Biochemist: A phenylalanine stands out at this site, an aromatic ring among a crowd of arginines. It belongs to the protein component of ribonuclease P from Actinomycetes.

The target is: MLPRVHRMRDGEVFRQAIRRGGKGVQPDLVVHVGGPVEPADVTSVGFVVSKKVGPAHDRNLVKRRLRHLMRERIDAVPAGSRVVIRALPGSARRPAAQLAPQLDQALHTASSRVRR

The starting minibinder is: DKAKEKELKKLRKELRELIKKARKLLRELKKAGGKGAEELMDQIDDIIDDAWDIAFKLIVIGGDEDDEDDDLFDEFFDVTDAYYDEAEDKEDQ

Here is the predicted structure of the unmutated complex.
Amino acid sequence: MLPRVHRMRDGEVFRQAIRRGGKGVQPDLVVHVGGPVEPADVTSVGFVVSKKVGPAHDRNLVKRRLRHLMRERIDAVPAGSRVVIRALPGSARRPAAQLAPQLDQALHTASSRVRR
Amino acid sequence: DKAKEKELKKLRKELRELIKKARKLLRELKKAGGKGAEELMDQIDDIIDDAWDIAFKLIVIGGDEDDEDDDLFDEFFDVTDAYYDEAEDKEDQ
């Protein structure tokens, strides 16, 4: 699981990351990155895995894989970033090794597009 | 825009209902063990997945400066955070 301190817990932050954050689109996932509100803030991450991804077992596997991958990538975004990761339907057919490069690219693209 | 406002009102009601249902199931989960706990966790996971989708839609449909749902999102995050803590406790048992 992702460490408790990195769980997204703030509605304003969630809204701002999606509306005003940078966006990175990949075949099986989309990442939104909002910039830090405070310089000392801890990066927060939310995961959106809709029922379009598949049955509950598949969704749980996707969530577990994405949490594991993102745990190792907390430092891939500026400290205090607000990250929302959305799984697309194809993600259920991807092991972590295939999702990893997509997540790397999506985080990079989204971070480079962060608006003031 | 009246059609947009009607859809937002519907989505807010649905999200509140999902949060209420998750809280009820979370209270039951705190008392449960074994296979009963696993079944409750499956139900809560399903509700949370639906709630995430609705929360996302509220943001996409809402206006640029519309922050009306931030308190509702806070309520959702409160219940999911409490659930994840409880789920971790069940795995440790």
């Amino acid at each position: 699981m992702l460490p408790r301190v990195h769980r997204m817990r703030d509605g304003e932050v969630f809204r701002q990351a999606i509306r005003r954050g940078g966006k990175g689109v990949q075949p099986d996932l989309v990442v939104h990155v909002g910039g830090p509100v405070e310089p000392a803030d801890v990066t927060s991450v939310g995961f959106v895995v809709s029922k379009k991804v598949g049955p509950a077992h598949d969704r749980n596997l996707v969530k577990r894989r994405l949490r594991h991958l993102m745990r190792e990538r907390i430092d891939a975004v500026p400290a205090g970033s607000r990250v929302v990761i959305r799984a697309l339907p194809g993600s259920a057919r991807r092991p972590a090794a295939q999702l990893a490069p997509q997540l790397d690219q999506a985080l990079h693209t989204a971070s480079s597009r962060v608006r003031r | 825009d009246k059609a947009k406002e009607k859809e937002l009102k519907k989505l807010r009601k649905e999200l509140r209902e999902l949060i209420k249902k998750a809280r009820k199931l979370l209270r039951e989960l705190k008392k449960a063990g074994g296979k009963g706990a696993e079944e409750l966790m499956d139900q809560i996971d399903d509700i949370i997945d639906d709630a995430w989708d609705i929360a996302f839609k509220l943001i996409v449909i809402g206006g640029d400066e519309d922050d009306e749902d931030d308190d509702l999102f806070d309520e959702f995050f409160d219940v999911t955070d409490a659930y994840y803590d409880e789920a971790e406790d069940k795995e440790d048992q």

How do they meet?

Structural biologist: The binder's second and third helices lie against that ring, the target's Phe14, while its acidic side chains reach the surrounding arginines and lysines. Every structure and outcome here is a computed prediction, untested by experiment. Each mutant carries one replacement in the binder and is compared with the incumbent, the best design so far.

Biochemist: What does leucine in place of Phe73 do, in the third helix?

Structural biologist: The modelled interface is about as good, so the starting design stays. Leucine covers the target's Gly11 and Phe14 as the ring does, suggesting that this contact needn't be aromatic.

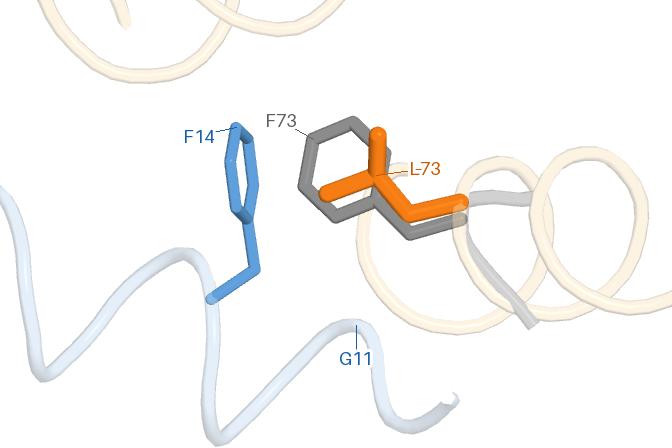
Leucine in place of Phe73, with the old side chain gray, the new one orange and the target's Gly11 and Phe14 blue. Here and below, any dashes link polar atoms that lie close in one sampled model; the text counts only contacts that most of the models share.

Biochemist: And alanine in place of Gly63, in the loop between those helices?

Structural biologist: Predicted affinity holds steady. The glycine's backbone hydrogen bond to the target's Arg19 goes, but the binder's Gly62 forms one instead, which may compensate.

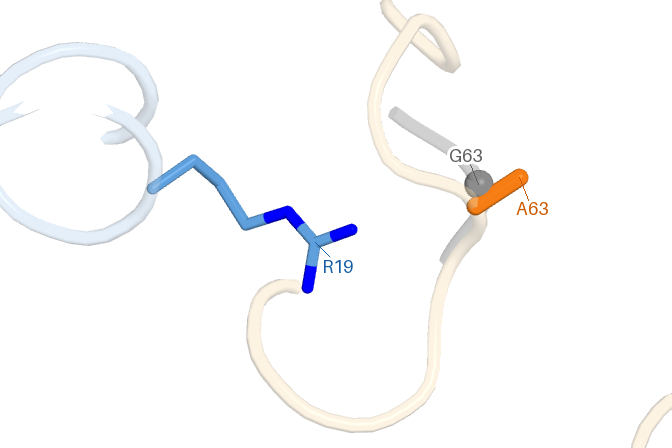
Alanine in place of Gly63, with the target's Arg19.

Biochemist: What about glutamate in place of Asp74, in the third helix?

Structural biologist: Predicted binding is weaker. Both acids hydrogen-bond to the backbone of the target's Gly11 and sit near its Asp10. The longer glutamate also presses against Asp10, plausibly increasing the repulsion between like charges.

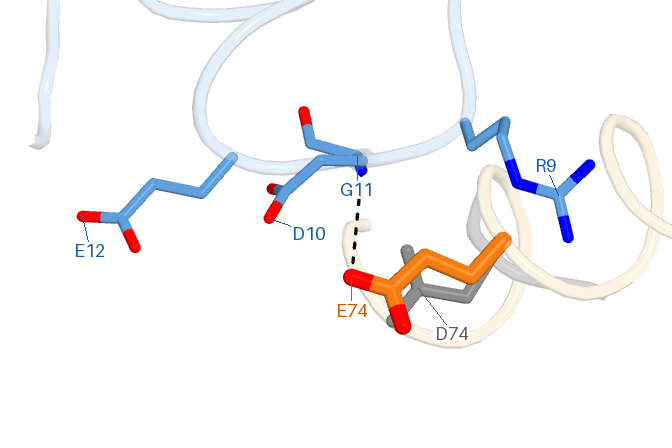
Glutamate in place of Asp74, with the target's Arg9, Asp10, Gly11 and Glu12.

Biochemist: Glycine in place of Asp45, in the second helix?

Structural biologist: That mutant ranks lower. The aspartate only grazes the target's Asn60 and Lys63, so direct contacts explain little. Glycine may loosen the helix, and it removes a negative charge near a positive surface.

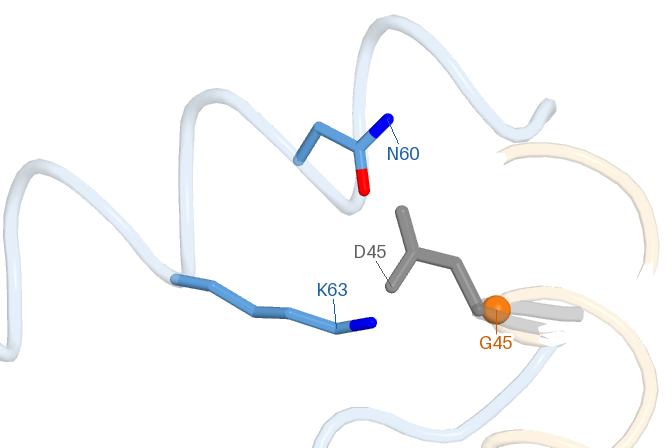
Glycine in place of Asp45, with the target's Asn60 and Lys63.

Biochemist: How does leucine in place of Tyr84 fare, late in the third helix?

Structural biologist: It ranks level with the incumbent. Leucine still lies against the target's Arg7 but cannot make tyrosine's hydrogen bond to Arg67, a bond that seems dispensable.

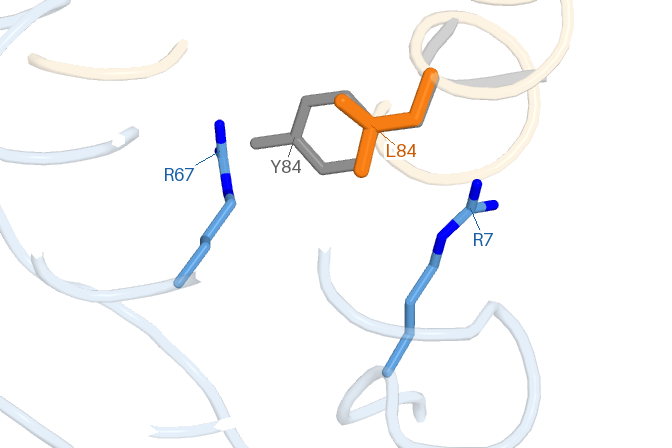
Leucine in place of Tyr84, with the target's Arg7 and Arg67.

Biochemist: Phenylalanine in place of Ala55, in the second helix?

Structural biologist: Predicted affinity falls sharply. Alanine's methyl group rests on the target's Phe14, whereas the new ring meets Ile18 instead, and the binder's Ile59 loses Phe14 too. There is probably no room for such bulk.

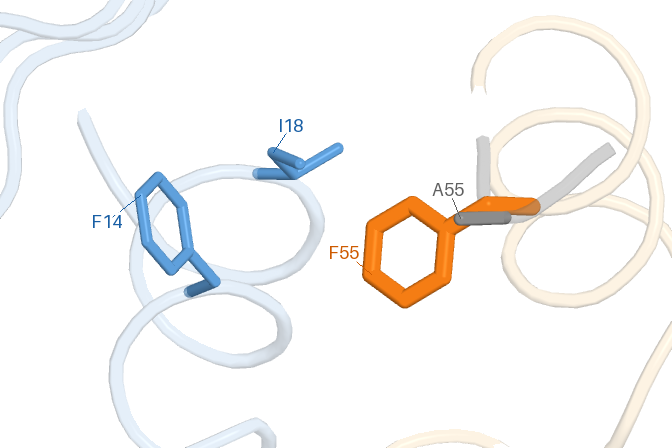
Phenylalanine in place of Ala55, with the target's Phe14 and Ile18.

Biochemist: What happens with glycine in place of Phe77, in the third helix?

Structural biologist: A large predicted loss. The ring normally spreads across the target's Arg9, Asp10, Gly11 and Phe14. The mutant has no reliable placement on the target, so its contacts can't be read, but both lost packing and a floppier helix could contribute.

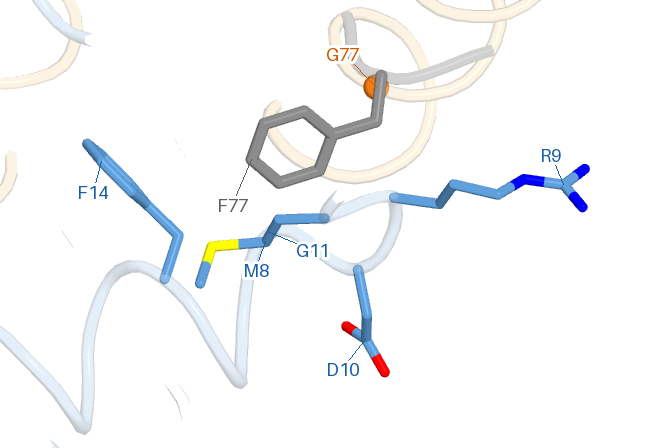
Glycine in place of Phe77, with the target's Met8, Arg9, Asp10, Gly11 and Phe14.

Biochemist: And phenylalanine in place of Ile59, late in the second helix?

Structural biologist: The modelled interface deteriorates badly. Isoleucine fits against the target's Phe14, Arg15, Ile18 and Arg19. The ring retains most of that but stops packing against Arg19, while the binder's Ala55 loses Phe14 and the loop's hydrogen bonds rearrange. I infer that the larger side chain unsettles a close fit.

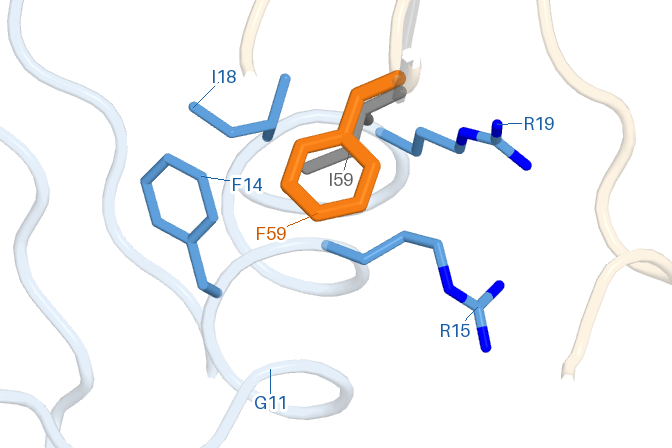
Phenylalanine in place of Ile59, with the target's Gly11, Phe14, Arg15, Ile18 and Arg19.

Biochemist: Glutamate in place of Asp53, in the same helix?

Structural biologist: Predicted affinity rises, and this mutant becomes the incumbent. Either acid lies against the target's Ser50, so the contacts offer no clear explanation. Glutamate's longer reach and greater preference for helices might help.

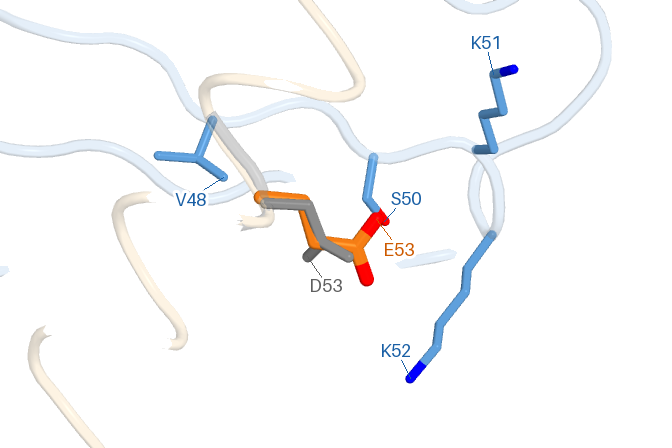
Glutamate in place of Asp53, with the target's Val48, Ser50, Lys51 and Lys52.

Biochemist: With Glu53 carried forward, what about leucine in place of Ala55?

Structural biologist: Predicted binding weakens. Leucine keeps alanine's contact with the target's Phe14, but the binder's Trp52 leaves the target's Gly46 and Phe47, and the binder's Glu53 leaves the target's Ser50. As with phenylalanine, extra volume here appears to displace neighbours.

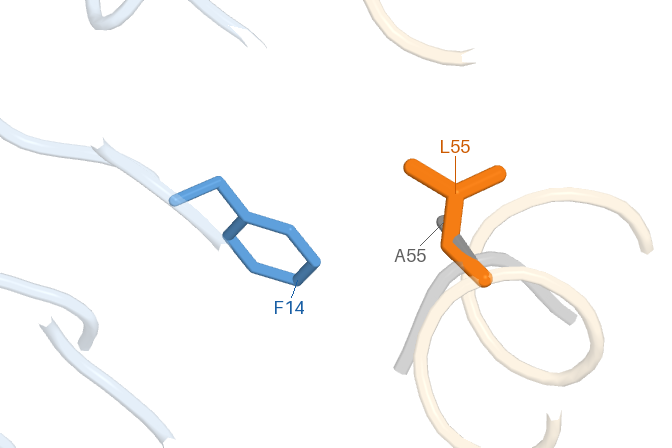
Leucine in place of Ala55, with the target's Phe14.

Biochemist: Alanine in place of Phe77?

Structural biologist: It ranks far lower. In the incumbent, the ring covers the target's Met8 through Gly11 as well as Phe14; alanine reaches only Arg9. Since alanine suits helices, this suggests that glycine's trouble was largely the missing ring.

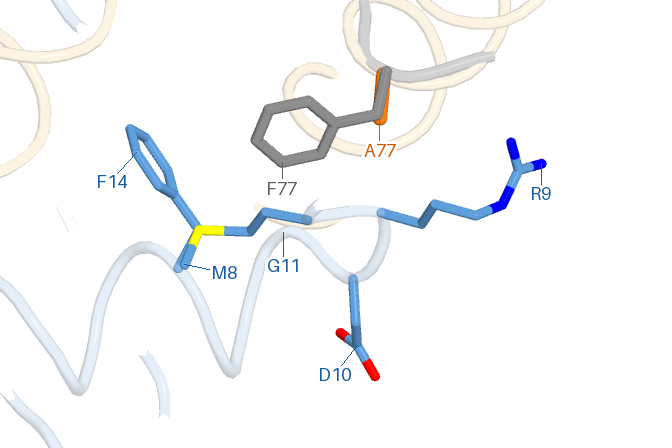
Alanine in place of Phe77, with the target's Met8, Arg9, Asp10, Gly11 and Phe14.

Biochemist: Methionine in place of Tyr84?

Structural biologist: There is no appreciable predicted change. Like leucine, methionine keeps the packing against the target's Arg7 and gives up the hydrogen bond to Arg67.

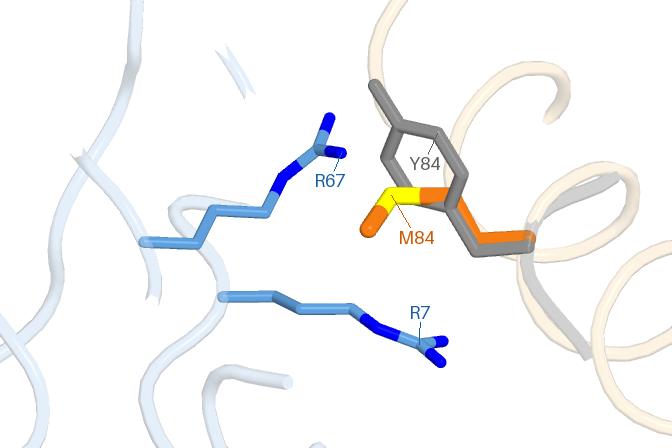
Methionine in place of Tyr84, with the target's Arg7 and Arg67.

Biochemist: What comes of alanine in place of Trp52, in the second helix?

Structural biologist: The modelled interface improves, making this the new incumbent. Tryptophan touches the target's Phe14, Gly46, Phe47 and Val48, while alanine keeps only Val48. The binder's Asp64 gains a salt bridge to the target's Arg19 as several backbone hydrogen bonds to that arginine disappear. Similar exchanges occur in poorer mutants, so that is unlikely to be the explanation. Perhaps removing the bulky ring lets the helix settle better.

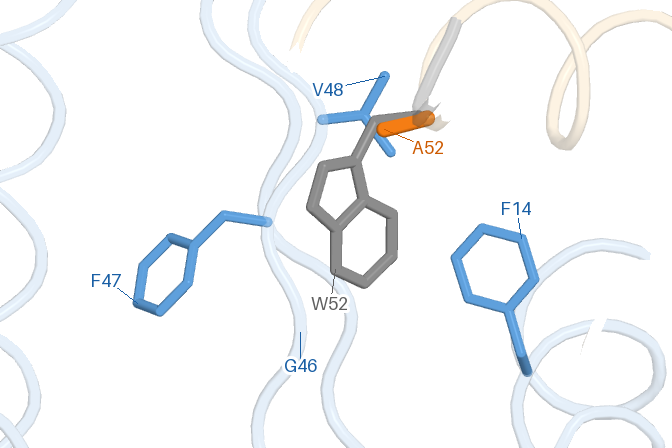
Alanine in place of Trp52, with the target's Phe14, Gly46, Phe47 and Val48.

Biochemist: Now with both Ala52 and Glu53, what about arginine in place of Asp49, in that helix?

Structural biologist: Predicted binding is much weaker. The aspartate forms salt bridges with the target's Arg59 and Lys63. The mutant adopts a different pose, with its new arginine against the target's Arg15. Reversing the charge presumably turns attraction into repulsion at the original spot.

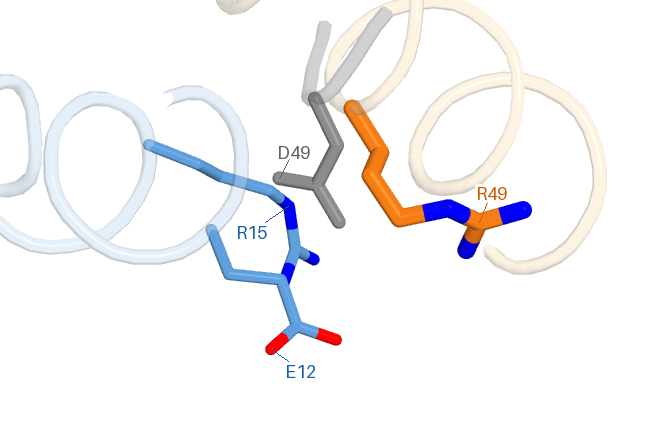
Arginine in place of Asp49, with the old binder laid onto the new pose beside the target's Glu12 and Arg15.

Biochemist: Tyrosine in place of Phe56, also in the second helix?

Structural biologist: The ranking hardly moves, and the incumbent stays. Tyrosine keeps the ring's packing against the target's Ile18 and Arg86, adds Val48, and hydrogen-bonds to His32. The binder's Glu53 also gains a salt bridge to the target's Arg86. These additions bring no predicted gain, possibly because burying polar groups costs them their bonds to water.

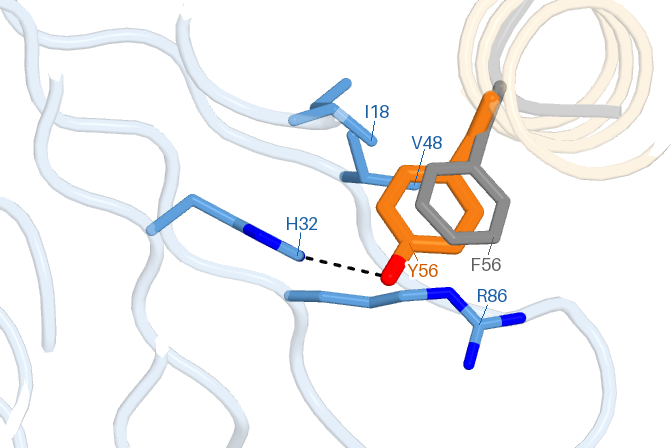
Tyrosine in place of Phe56, with the target's Ile18, His32, Val48 and Arg86.

Biochemist: Serine in place of Asp81, in the third helix?

Structural biologist: Predicted affinity is about the same. Aspartate's salt bridges to the target's Arg7 and Arg9 become hydrogen bonds from serine, and the backbone bond to Arg7 persists. A neutral polar group apparently suffices, perhaps because the binder's Asp85 and Glu88 supply charge nearby.

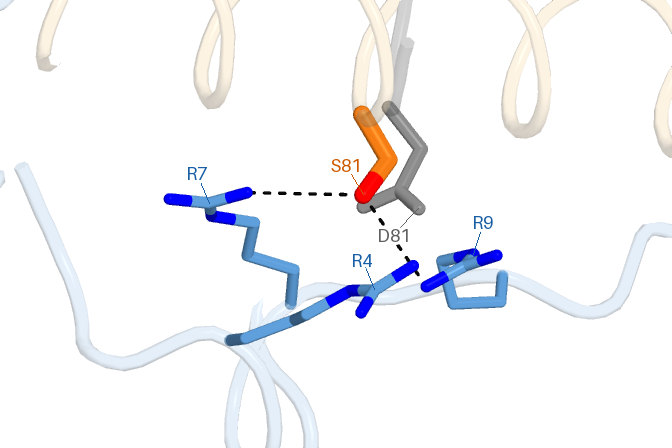
Serine in place of Asp81, with the target's Arg4, Arg7 and Arg9.

Biochemist: And glutamate in place of Asp64, in the loop?

Structural biologist: Neither a predicted gain nor a loss. The salt bridge to the target's Arg19 goes, and glutamate merely brushes Arg19 and Arg20. That particular bridge seems to contribute little.

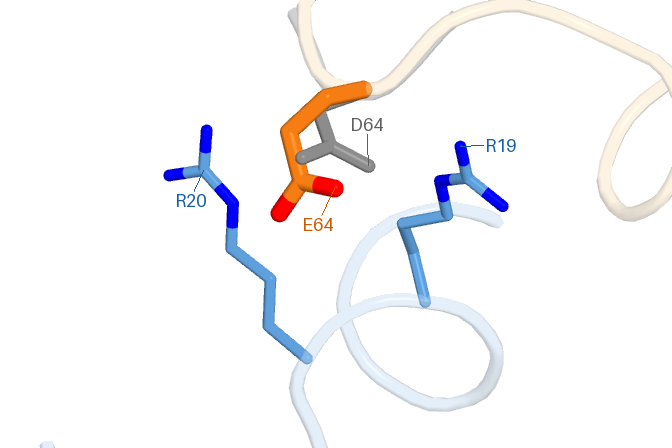
Glutamate in place of Asp64, with the target's Arg19 and Arg20.

Biochemist: Methionine in place of Phe77?

Structural biologist: Predicted affinity falls. Methionine preserves the contacts with the target's Met8, Arg9, Asp10 and Phe14 but misses Gly11. The penalty is milder than with alanine or glycine, consistent with a flexible hydrophobic chain partly substituting for a broad, flat ring.

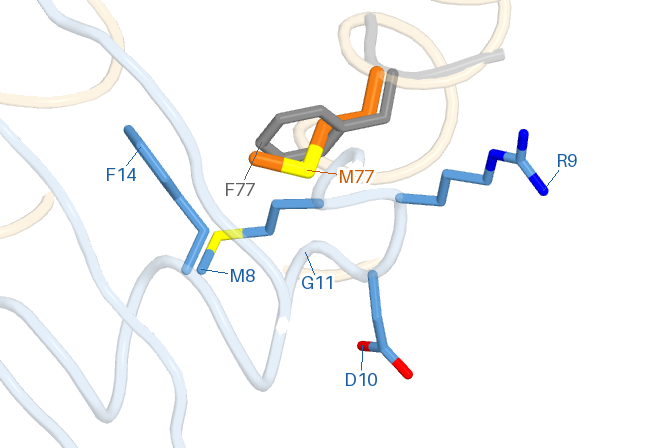
Methionine in place of Phe77, with the target's Met8, Arg9, Asp10, Gly11 and Phe14.

Biochemist: Glutamine in place of Tyr84?

Structural biologist: The modelled interface is comparable to the incumbent's. Glutamine lies against the target's Arg7 and hydrogen-bonds to it, giving up Arg67. Aromatic, aliphatic and polar side chains all seem acceptable here.

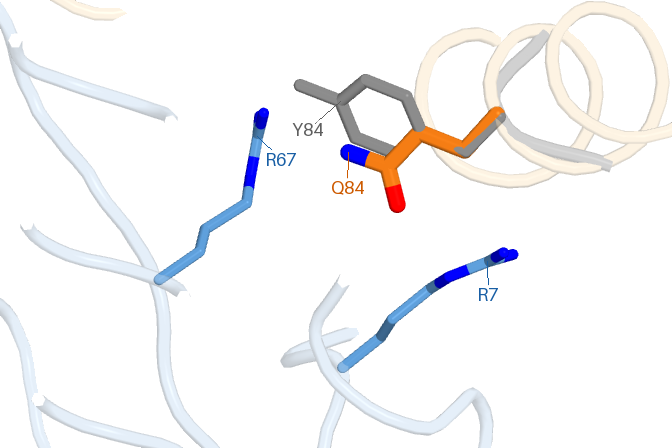
Glutamine in place of Tyr84, with the target's Arg7 and Arg67.

Biochemist: Which design is best overall?

Structural biologist: The one with glutamate in place of Asp53 and alanine in place of Trp52. It ranks far higher than the start, and its interface is predicted with confidence, with the binder's Glu53 hydrogen-bonding to the target's Ser50.

Its sequence is: DKAKEKELKKLRKELRELIKKARKLLRELKKAGGKGAEELMDQIDDIIDDAAEIAFKLIVIGGDEDDEDDDLFDEFFDVTDAYYDEAEDKEDQ

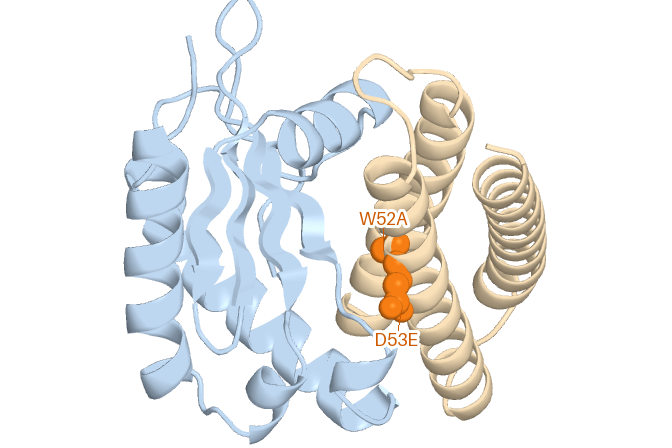
The whole final complex, with the target pale blue, the binder pale orange and the side chains that differ from the start as orange spheres.

Biochemist: So what does this target want from a binder?

Structural biologist: The predictions favor a closely fitted hydrophobic centre around the target's Phe14. On the binder, that means a broad ring at 77, isoleucine over phenylalanine at 59, and small side chains at 52 and 55. Phenylalanine or leucine serves at 73, and phenylalanine or tyrosine at 56.

Around that centre, they favor acids facing the target's positive charges, especially the binder's Asp49 opposite the target's Arg59 and Lys63. The binder's Asp46, Asp50, Asp70, Asp85 and Glu88 also form salt bridges, though no mutant tests them. Glutamate is preferred at binder position 53 and aspartate at 74, while 63, 64, 81 and 84 tolerate the replacements tried.

By these predictions, a binder should avoid bulk at 55 and 59, a smaller side chain at 77, a positive charge at 49, glycine at 45, and a longer acid crowding the target's Asp10.